The target was a bacterial plasmid stabilization protein: MAKIKWSPQSLEDIEAIANFITRDSSYYARMFTIKVFEAVDRLELFPESGRVVPELNRKEIREVIIGNYRIIYRIRDDLVEILTVYHTSRLLDVNEIKNLL

Starting antibody Fv (heavy chain H:, light chain L:, each numbered sequentially): VH: QVQLVQSGAEVKKPGASVKVSCKAFGYTFTRSYIHWVRQAPGQGLEWVGWIDMNPNATNYAQKFQGRVTMTRDTSISTAYMELSRLRSDDTAVYYCARELIYSPGDVIWGQGTMVTVSS VL: DIQMTQSPSSVSASVGDRVTIACRASESVRIFLNWYQQRPGKAPQLLIYAASRLASGVPSRFSGSGSGTDFTLTINSLQPEDFATYYCQQFRGRLWTFGGGTKLEIK

Here is the predicted structure of the unmutated complex.
Amino acid sequence: MAKIKWSPQSLEDIEAIANFITRDSSYYARMFTIKVFEAVDRLELFPESGRVVPELNRKEIREVIIGNYRIIYRIRDDLVEILTVYHTSRLLDVNEIKNLL
Amino acid sequence: QVQLVQSGAEVKKPGASVKVSCKAFGYTFTRSYIHWVRQAPGQGLEWVGWIDMNPNATNYAQKFQGRVTMTRDTSISTAYMELSRLRSDDTAVYYCARELIYSPGDVIWGQGTMVTVSS
Amino acid sequence: DIQMTQSPSSVSASVGDRVTIACRASESVRIFLNWYQQRPGKAPQLLIYAASRLASGVPSRFSGSGSGTDFTLTINSLQPEDFATYYCQQFRGRLWTFGGGTKLEIK
Repeated sequence: MAKIKWSPQSLEDIEAIANFITRDSSYYARMFTIKVFEAVDRLELFPESGRVVPELNRKEIREVIIGNYRIIYRIRDDLVEILTVYHTSRLLDVNEIKNLL
Repeated sequence: QVQLVQSGAEVKKPGASVKVSCKAFGYTFTRSYIHWVRQAPGQGLEWVGWIDMNPNATNYAQKFQGRVTMTRDTSISTAYMELSRLRSDDTAVYYCARELIYSPGDVIWGQGTMVTVSS
Repeated sequence: DIQMTQSPSSVSASVGDRVTIACRASESVRIFLNWYQQRPGKAPQLLIYAASRLASGVPSRFSGSGSGTDFTLTINSLQPEDFATYYCQQFRGRLWTFGGGTKLEIK
């Protein structure tokens, strides 16, 4: 079983996204966060279940999709590190991701 | 420091109302729910309801529908719970508890407010 | 409503013992379960959130496990300050429900 580690960036991203959704509905903001936690929890058992991030094409950097958001993570030995949460409509900034590594 | 500070103890007669306050420090108040939970002497924890800080929305446990009103004043980061038509079995410590919208389950509790209902 | 059942209702143990407390939900709450410690005369405090995640400042002798309907709180190497009542609480929805509590008494 892999251990989950949340980067500071990923927690800040979740807060920012939830705050944005809250402008319309606190209920859906909470539901978004719950779904993110649930998706990440599955990675403890199935760390390779996310697809390889196509923009980076590195086998250890993967993503899972929740609604309109990409949860980008890295697998290192028994560690799954959640790097960032990214809106699907934004172009992925490869340099920004590399700075999180 | 994140903390919730509640108003002081209250003694009420049956049929009266009580309003408990809960003032928040050290976090963004408008990005939270405040839950209210009570505990009768020697008993377990009982959920009363929640108030959403933005938008101003509430949800009450069915047992308290029609007797409880939860409000907030975001300018002073304070939530309120008012319970009306008090009965002796409303005697309890009343807690507020904060849940962050972006971190559900990360709960911080106030110190509690003893409400005693006696004739 | 989701009902939460704790067992045992009380337990006596000695300093250094390993104590296990169980919580069962009437329907799946997935991982959305908290554990609280309440010392006499004090407010509850979060110990474990989302089934297994240690709250900030909580000693590593506390651990949580389980998902779905069956959950366990474990205290390894019991200390005198661990004398308290422990509650589980589901937060899958926005309606909270609590277990009945487990009183831990030090022999």

All structures, and all gains, losses and ties in binding, were computed rather than measured.

## Mutant 1

H:Y33F removed the hydroxyl from a CDR-H1 tyrosine that rested against target Arg30. The mutant was expected to be a much stronger binder and became the current lead. H:Phe33 touched both Arg30 and Ser26 of the target, while H:Asn54 gained hydrogen bonds to the target backbone at Thr22 and Ser26. Losing the hydroxyl may have let the neighboring loop settle closer.

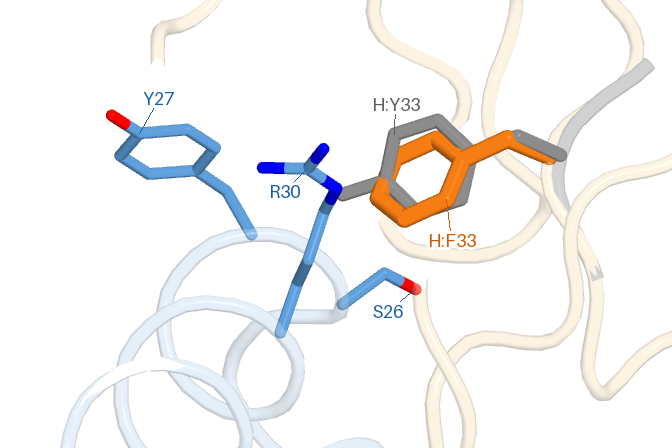
H:Y33F beside target Ser26, Tyr27 and Arg30, with the old side chain gray, the new one orange and target residues blue. Here and below, any dashes link polar atoms that lie close in one sampled model; a bond that most other predictions lack is treated as absent in the text.

## Mutant 2

H:R31H replaced a CDR-H1 arginine that contacted target Asn19. Predicted binding was about the same, and the current lead was kept. Histidine preserved the contact and added a hydrogen bond to Asn19, which perhaps only compensated for bonds to displaced water.

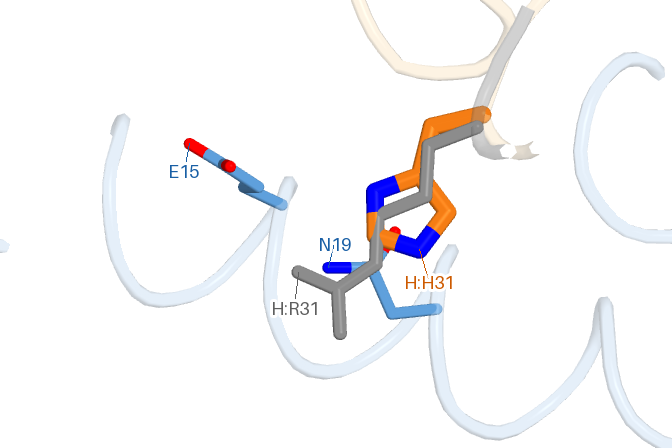
H:R31H near target Glu15 and Asn19.

## Mutant 3

In CDR-H3, H:E99W substituted tryptophan for the glutamate that formed a salt bridge with target Arg30. A much weaker binder was expected. The complex could not be modelled reliably, but a bulky, neutral ring presumably left Arg30 without its charge partner.

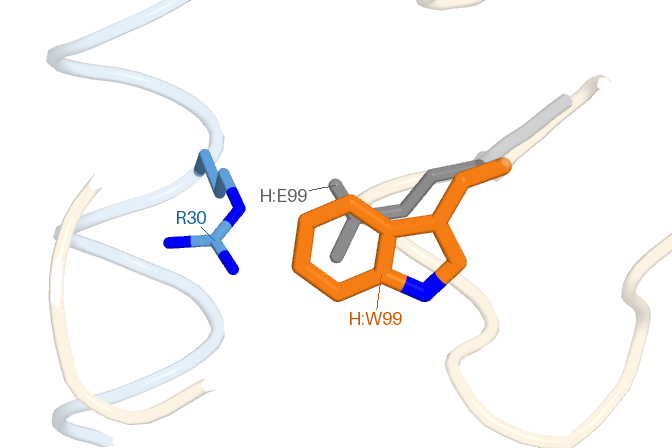
H:E99W overlaid on the current lead's pose, with target Arg30.

## Mutant 4

L:F32D changed a CDR-L1 phenylalanine lying against target Ile34, Phe37 and Glu38. This was expected to be a far weaker binder, and its position on the target was uncertain. Aspartate probably failed to cover the hydrophobic patch and may also have repelled Glu38.

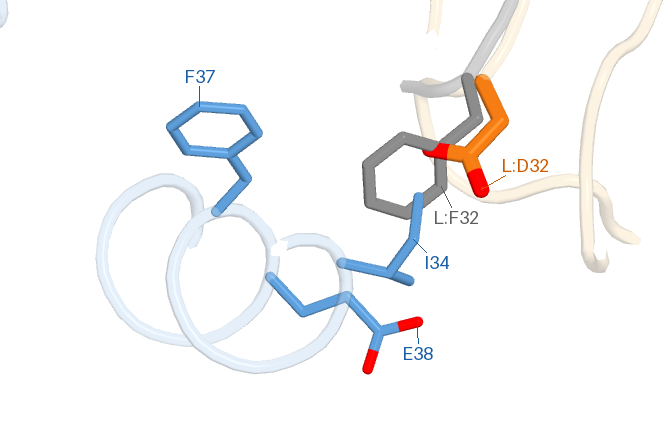
L:F32D overlaid on the current lead's pose, with target Ile34, Phe37 and Glu38.

## Mutant 5

H:I101D/L:F32D combined the same light-chain mutation with replacement of a CDR-H3 isoleucine that touched target Ser26 and Ala29. The pair was expected to give a much weaker binder, with no dependable binding geometry. Because L:F32D alone carried a large penalty, the effect of H:Asp101 could not be separated.

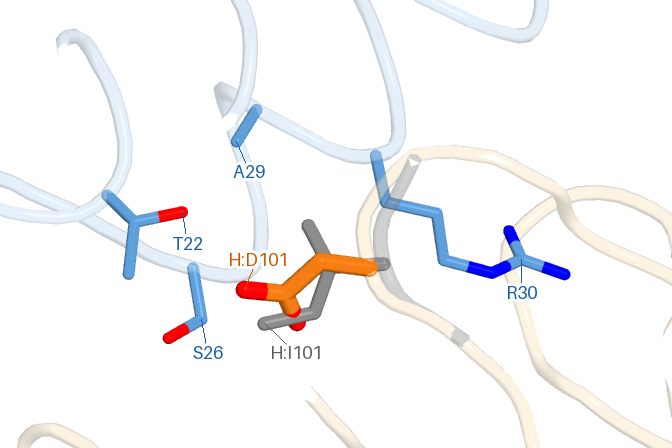
H:I101D overlaid on the current lead's pose, with target Thr22, Ser26, Ala29 and Arg30.

## Mutant 6

H:I101W/L:R30H enlarged the isoleucine beside target Ser26 and Ala29 and replaced a CDR-L1 arginine that paired with target Glu38, close to target Arg42. The prediction was a weaker binder. H:Trp101 met target Thr22 and Ser26, and L:His30 touched Glu38 without a salt bridge. H:Asn54 also lost hydrogen bonds to the target backbone. Crowding by tryptophan or the missing charge could have been responsible.

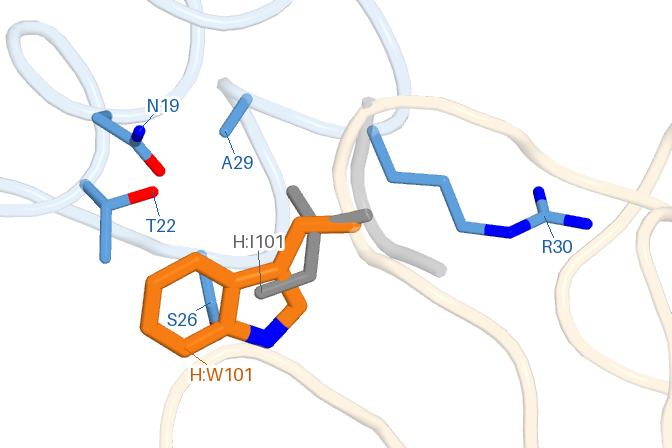
H:I101W among target Asn19, Thr22, Ser26, Ala29 and Arg30.

## Mutant 7

H:Y102R/L:R30L altered the CDR-H3 tyrosine resting on target Glu15 and the arginine paired with target Glu38. The mutant was expected to be a much weaker binder. No trustworthy complex emerged, so the likely costs of losing an aromatic ring and a salt bridge could not be told apart.

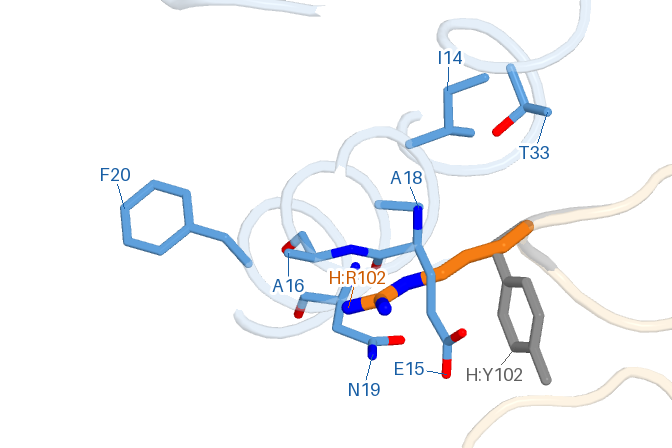
H:Y102R overlaid on the current lead's pose, near target Ile14, Glu15, Ala18 and Asn19.

## Mutant 8

H:I101R/L:F32Y put arginine in place of the isoleucine contacting target Ser26 and Ala29, and added a hydroxyl to the ring against target Ile34, Phe37 and Glu38. A far weaker binder was predicted, and its placement was unresolved. Either site may have been too snug for a larger, more polar residue.

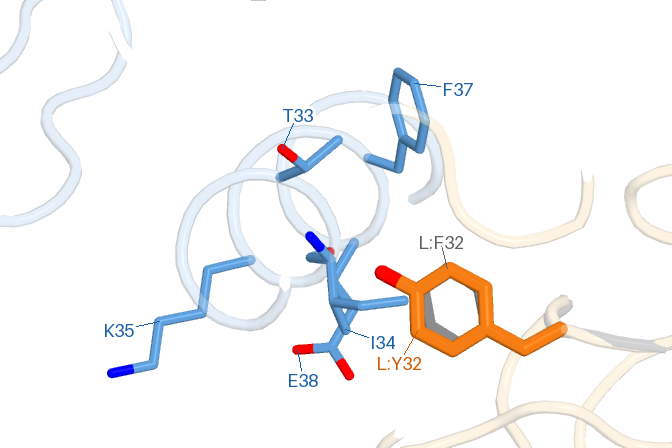
L:F32Y overlaid on the current lead's pose, near target Ile34, Phe37 and Glu38.

## Mutant 9

H:Y102H/L:I31H introduced histidines at the tyrosine touching target Glu15 and the CDR-L1 isoleucine touching target Asp41. A binder of similar strength was expected, so neither mutation was retained. Both contacts persisted, and L:His31 added a hydrogen bond to Asp41. The flat ring of H:His102 apparently stood in for tyrosine.

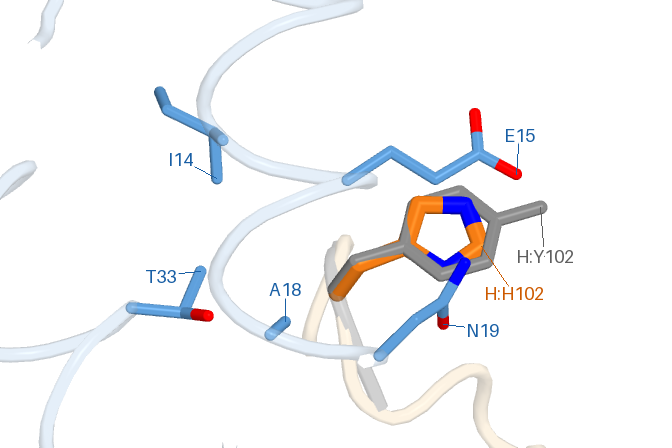
H:Y102H with target Ile14, Glu15, Ala18, Asn19 and Thr33.

## Mutant 10

H:F33Y/H:E99R restored the hydroxyl on the ring contacting target Ser26 and Arg30 and reversed the charge of Arg30's salt-bridge partner. This combination was expected to be a much weaker binder and yielded no reliable structure. Tyrosine had already been disfavored at this site, and repulsion between H:Arg99 and target Arg30 plausibly added to the cost.

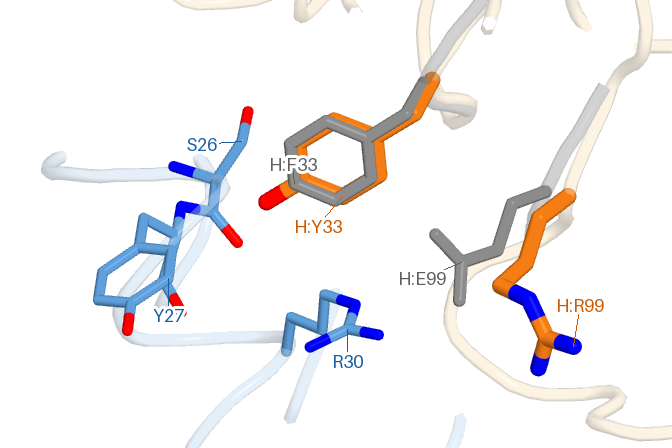
H:F33Y/H:E99R overlaid on the current lead's pose, with target Ser26, Tyr27 and Arg30.

## Mutant 11

H:Y102K exchanged the tyrosine on target Glu15 for lysine. The result was expected to be a weaker binder. Although lysine formed a salt bridge with Glu15, H:Asn54 lost hydrogen bonds to the target backbone. A flexible charge pair seemed a poor substitute for the packing of a ring.

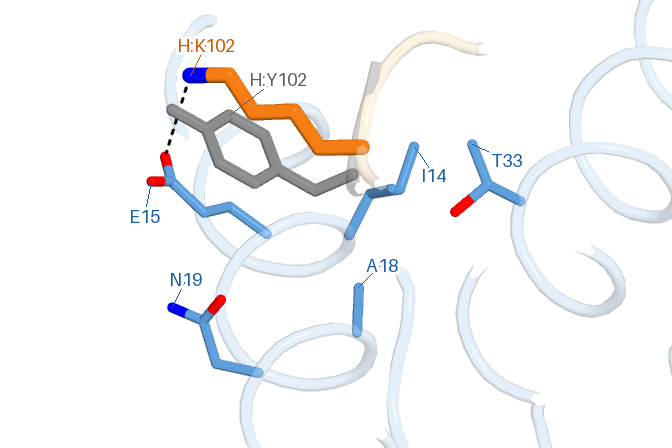
H:Y102K with target Ile14, Glu15, Ala18, Asn19 and Thr33.

## Mutant 12

H:P104F replaced a CDR-H3 proline nestled against target Arg30, Thr33 and Ile34. A much weaker binder was expected. The antibody shifted, placing H:Phe104 against target Leu11, Ile14, Glu15 and Phe37 and separating H:Phe33 from target Ser26 and Arg30. The original fit probably depended on proline's compactness and rigidity.

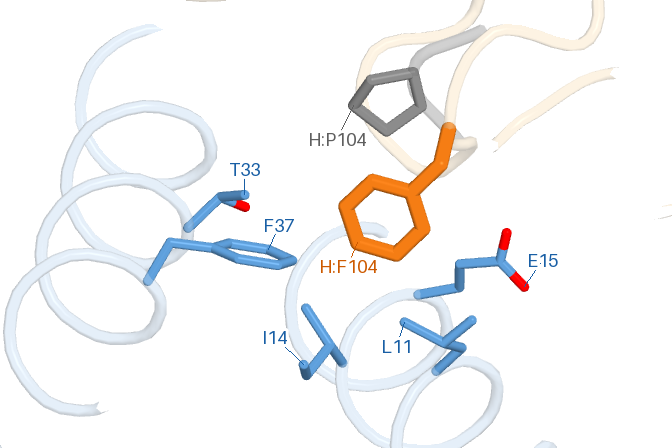
H:P104F with the earlier binder overlaid on the new pose, near target Leu11, Ile14, Glu15, Thr33 and Phe37.

## Mutant 13

H:R31H/L:F91Y changed the arginine beside target Asn19 and a CDR-L3 phenylalanine that touched target Ile34 and bonded through its backbone to target Arg30. Expected to be a stronger binder, this mutant became the current lead. H:His31 hydrogen-bonded to Asn19, and the H:Ile101 backbone to target Thr33. Both bonds had appeared with H:R31H alone to no benefit, which pointed to L:F91Y, by itself or in combination. L:Tyr91 kept the backbone bond but lost the Ile34 contact, leaving the gain unexplained.

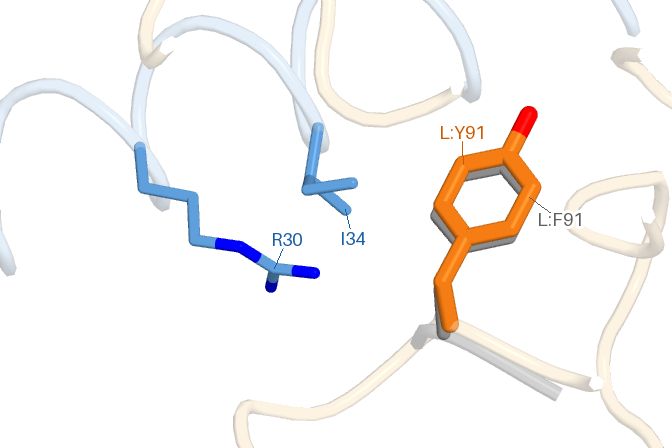
L:F91Y beside target Arg30 and Ile34.

## Mutant 14

H:Y102L replaced the tyrosine that now lay against both Ile14 and Glu15 of the target. The mutation was expected to produce a far weaker binder. Leucine reached only Glu15, while H:His31 lost contact with target Asn19 and L:Arg30 lost a salt bridge to target Asp41. Ring shape, more than hydrophobicity alone, appeared to matter here.

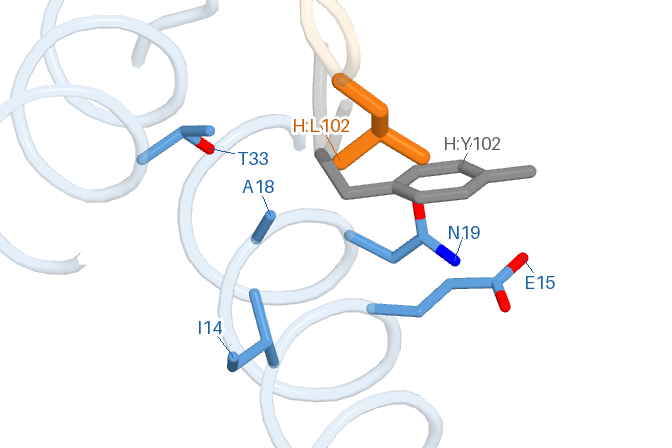
H:Y102L with target Ile14, Glu15, Ala18, Asn19 and Thr33.

## Mutant 15

H:H31L removed the histidine that hydrogen-bonded to target Asn19. Expected binding was essentially unchanged, and the current lead kept histidine. Leucine lay against target Asn19 and Thr22 without that bond, suggesting a position tolerant of varied chemistry.

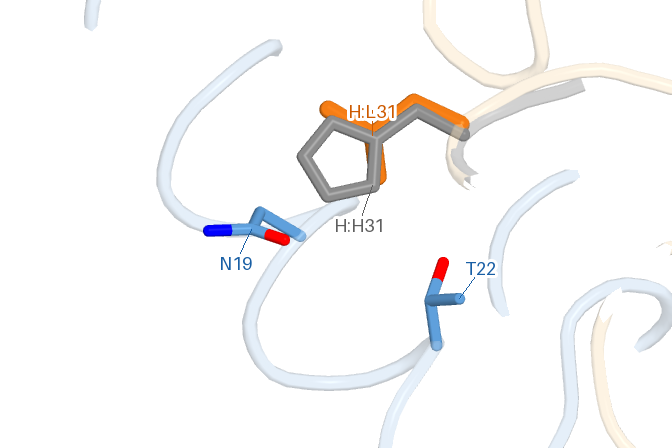
H:H31L beside target Asn19 and Thr22.

## Mutant 16

H:D52A shortened a CDR-H2 aspartate that pressed against target Ser26. A stronger binder was expected, and it became the current lead. Alanine only grazed Ser26, but H:Phe33 gained contact with target Tyr27, and H:Ile101 traded Ser26 for target Ala18 and Thr22. Removing a charge that had no salt-bridge partner may have lowered the cost of shedding water and eased nearby packing.

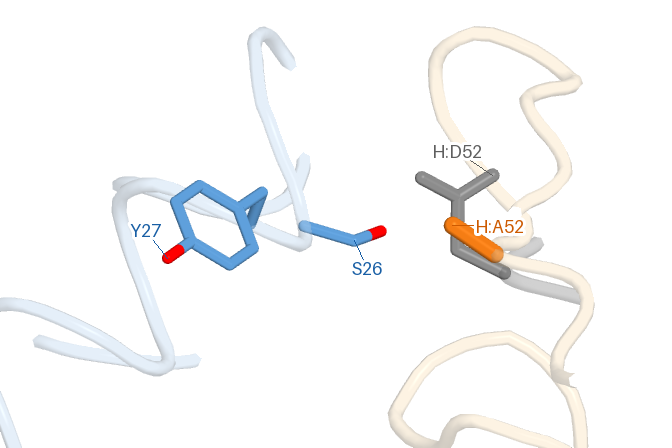
H:D52A beside target Ser26 and Tyr27.

## Mutant 17

L:F32V/L:R94Y shrank the phenylalanine on target Ile34, Phe37 and Glu38 and replaced a CDR-L3 arginine touching target Tyr27. The mutant was expected to be a much weaker binder. L:Tyr94 still met Tyr27, but L:Val32 no longer reached Phe37, and H:Asn54 lost hydrogen bonds to the target backbone. Incomplete coverage of the hydrophobic patch was a plausible cause, although neither mutation was tested alone.

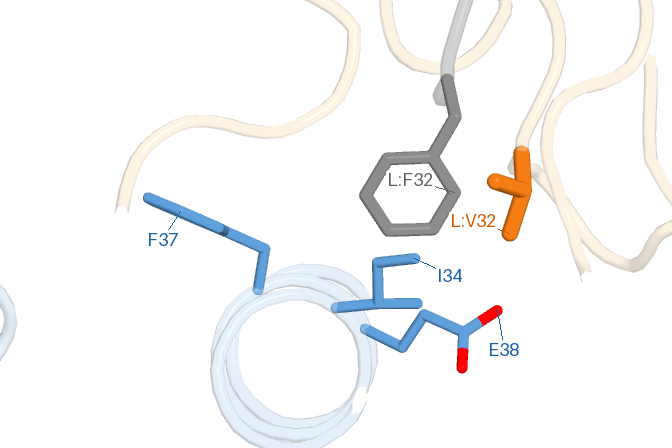
L:F32V beside target Ile34, Phe37 and Glu38.

## Final design and target preferences

The best design was mutant 16, which carried H:R31H/H:Y33F/H:D52A/L:F91Y and was expected to be a much stronger binder than the starting Fv.

Final sequence: VH: QVQLVQSGAEVKKPGASVKVSCKAFGYTFTHSFIHWVRQAPGQGLEWVGWIAMNPNATNYAQKFQGRVTMTRDTSISTAYMELSRLRSDDTAVYYCARELIYSPGDVIWGQGTMVTVSS VL: DIQMTQSPSSVSASVGDRVTIACRASESVRIFLNWYQQRPGKAPQLLIYAASRLASGVPSRFSGSGSGTDFTLTINSLQPEDFATYYCQQYRGRLWTFGGGTKLEIK

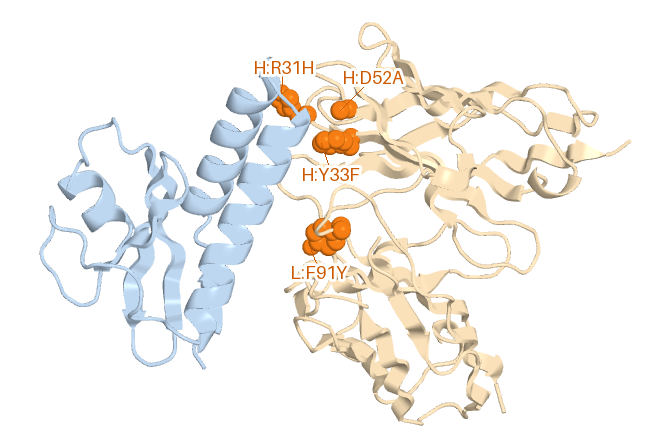
The final complex, with the target pale blue, the binder pale orange and side chains that differ from the start as orange spheres.

The predictions favored a binder organized around target Arg30, with an acidic partner at H:99, a phenylalanine at H:33 and backbone hydrogen bonds from L:Tyr91 and L:Gly93. Near target Ser26, they preferred a small, neutral residue at H:52, with H:Asn54 bonding to the target backbone. The hydrophobic surface around target Ile34 and Phe37 was best served by compact H:Pro104 and aromatic L:Phe32, and target Glu15 by a flat ring at H:102. Nonpolar H:Ile101 and positively charged L:Arg30, facing target Glu38 and Asp41, were also retained, though both were varied only in double mutants. H:31 and L:31 appeared more permissive.

The predictions disfavored a hydroxyl on the H:33 ring, loss of the acid at H:99, a bulky residue at H:104, an acid at L:32 and nonaromatic side chains at H:102. An added hydrogen bond or salt bridge did not by itself ensure stronger predicted binding.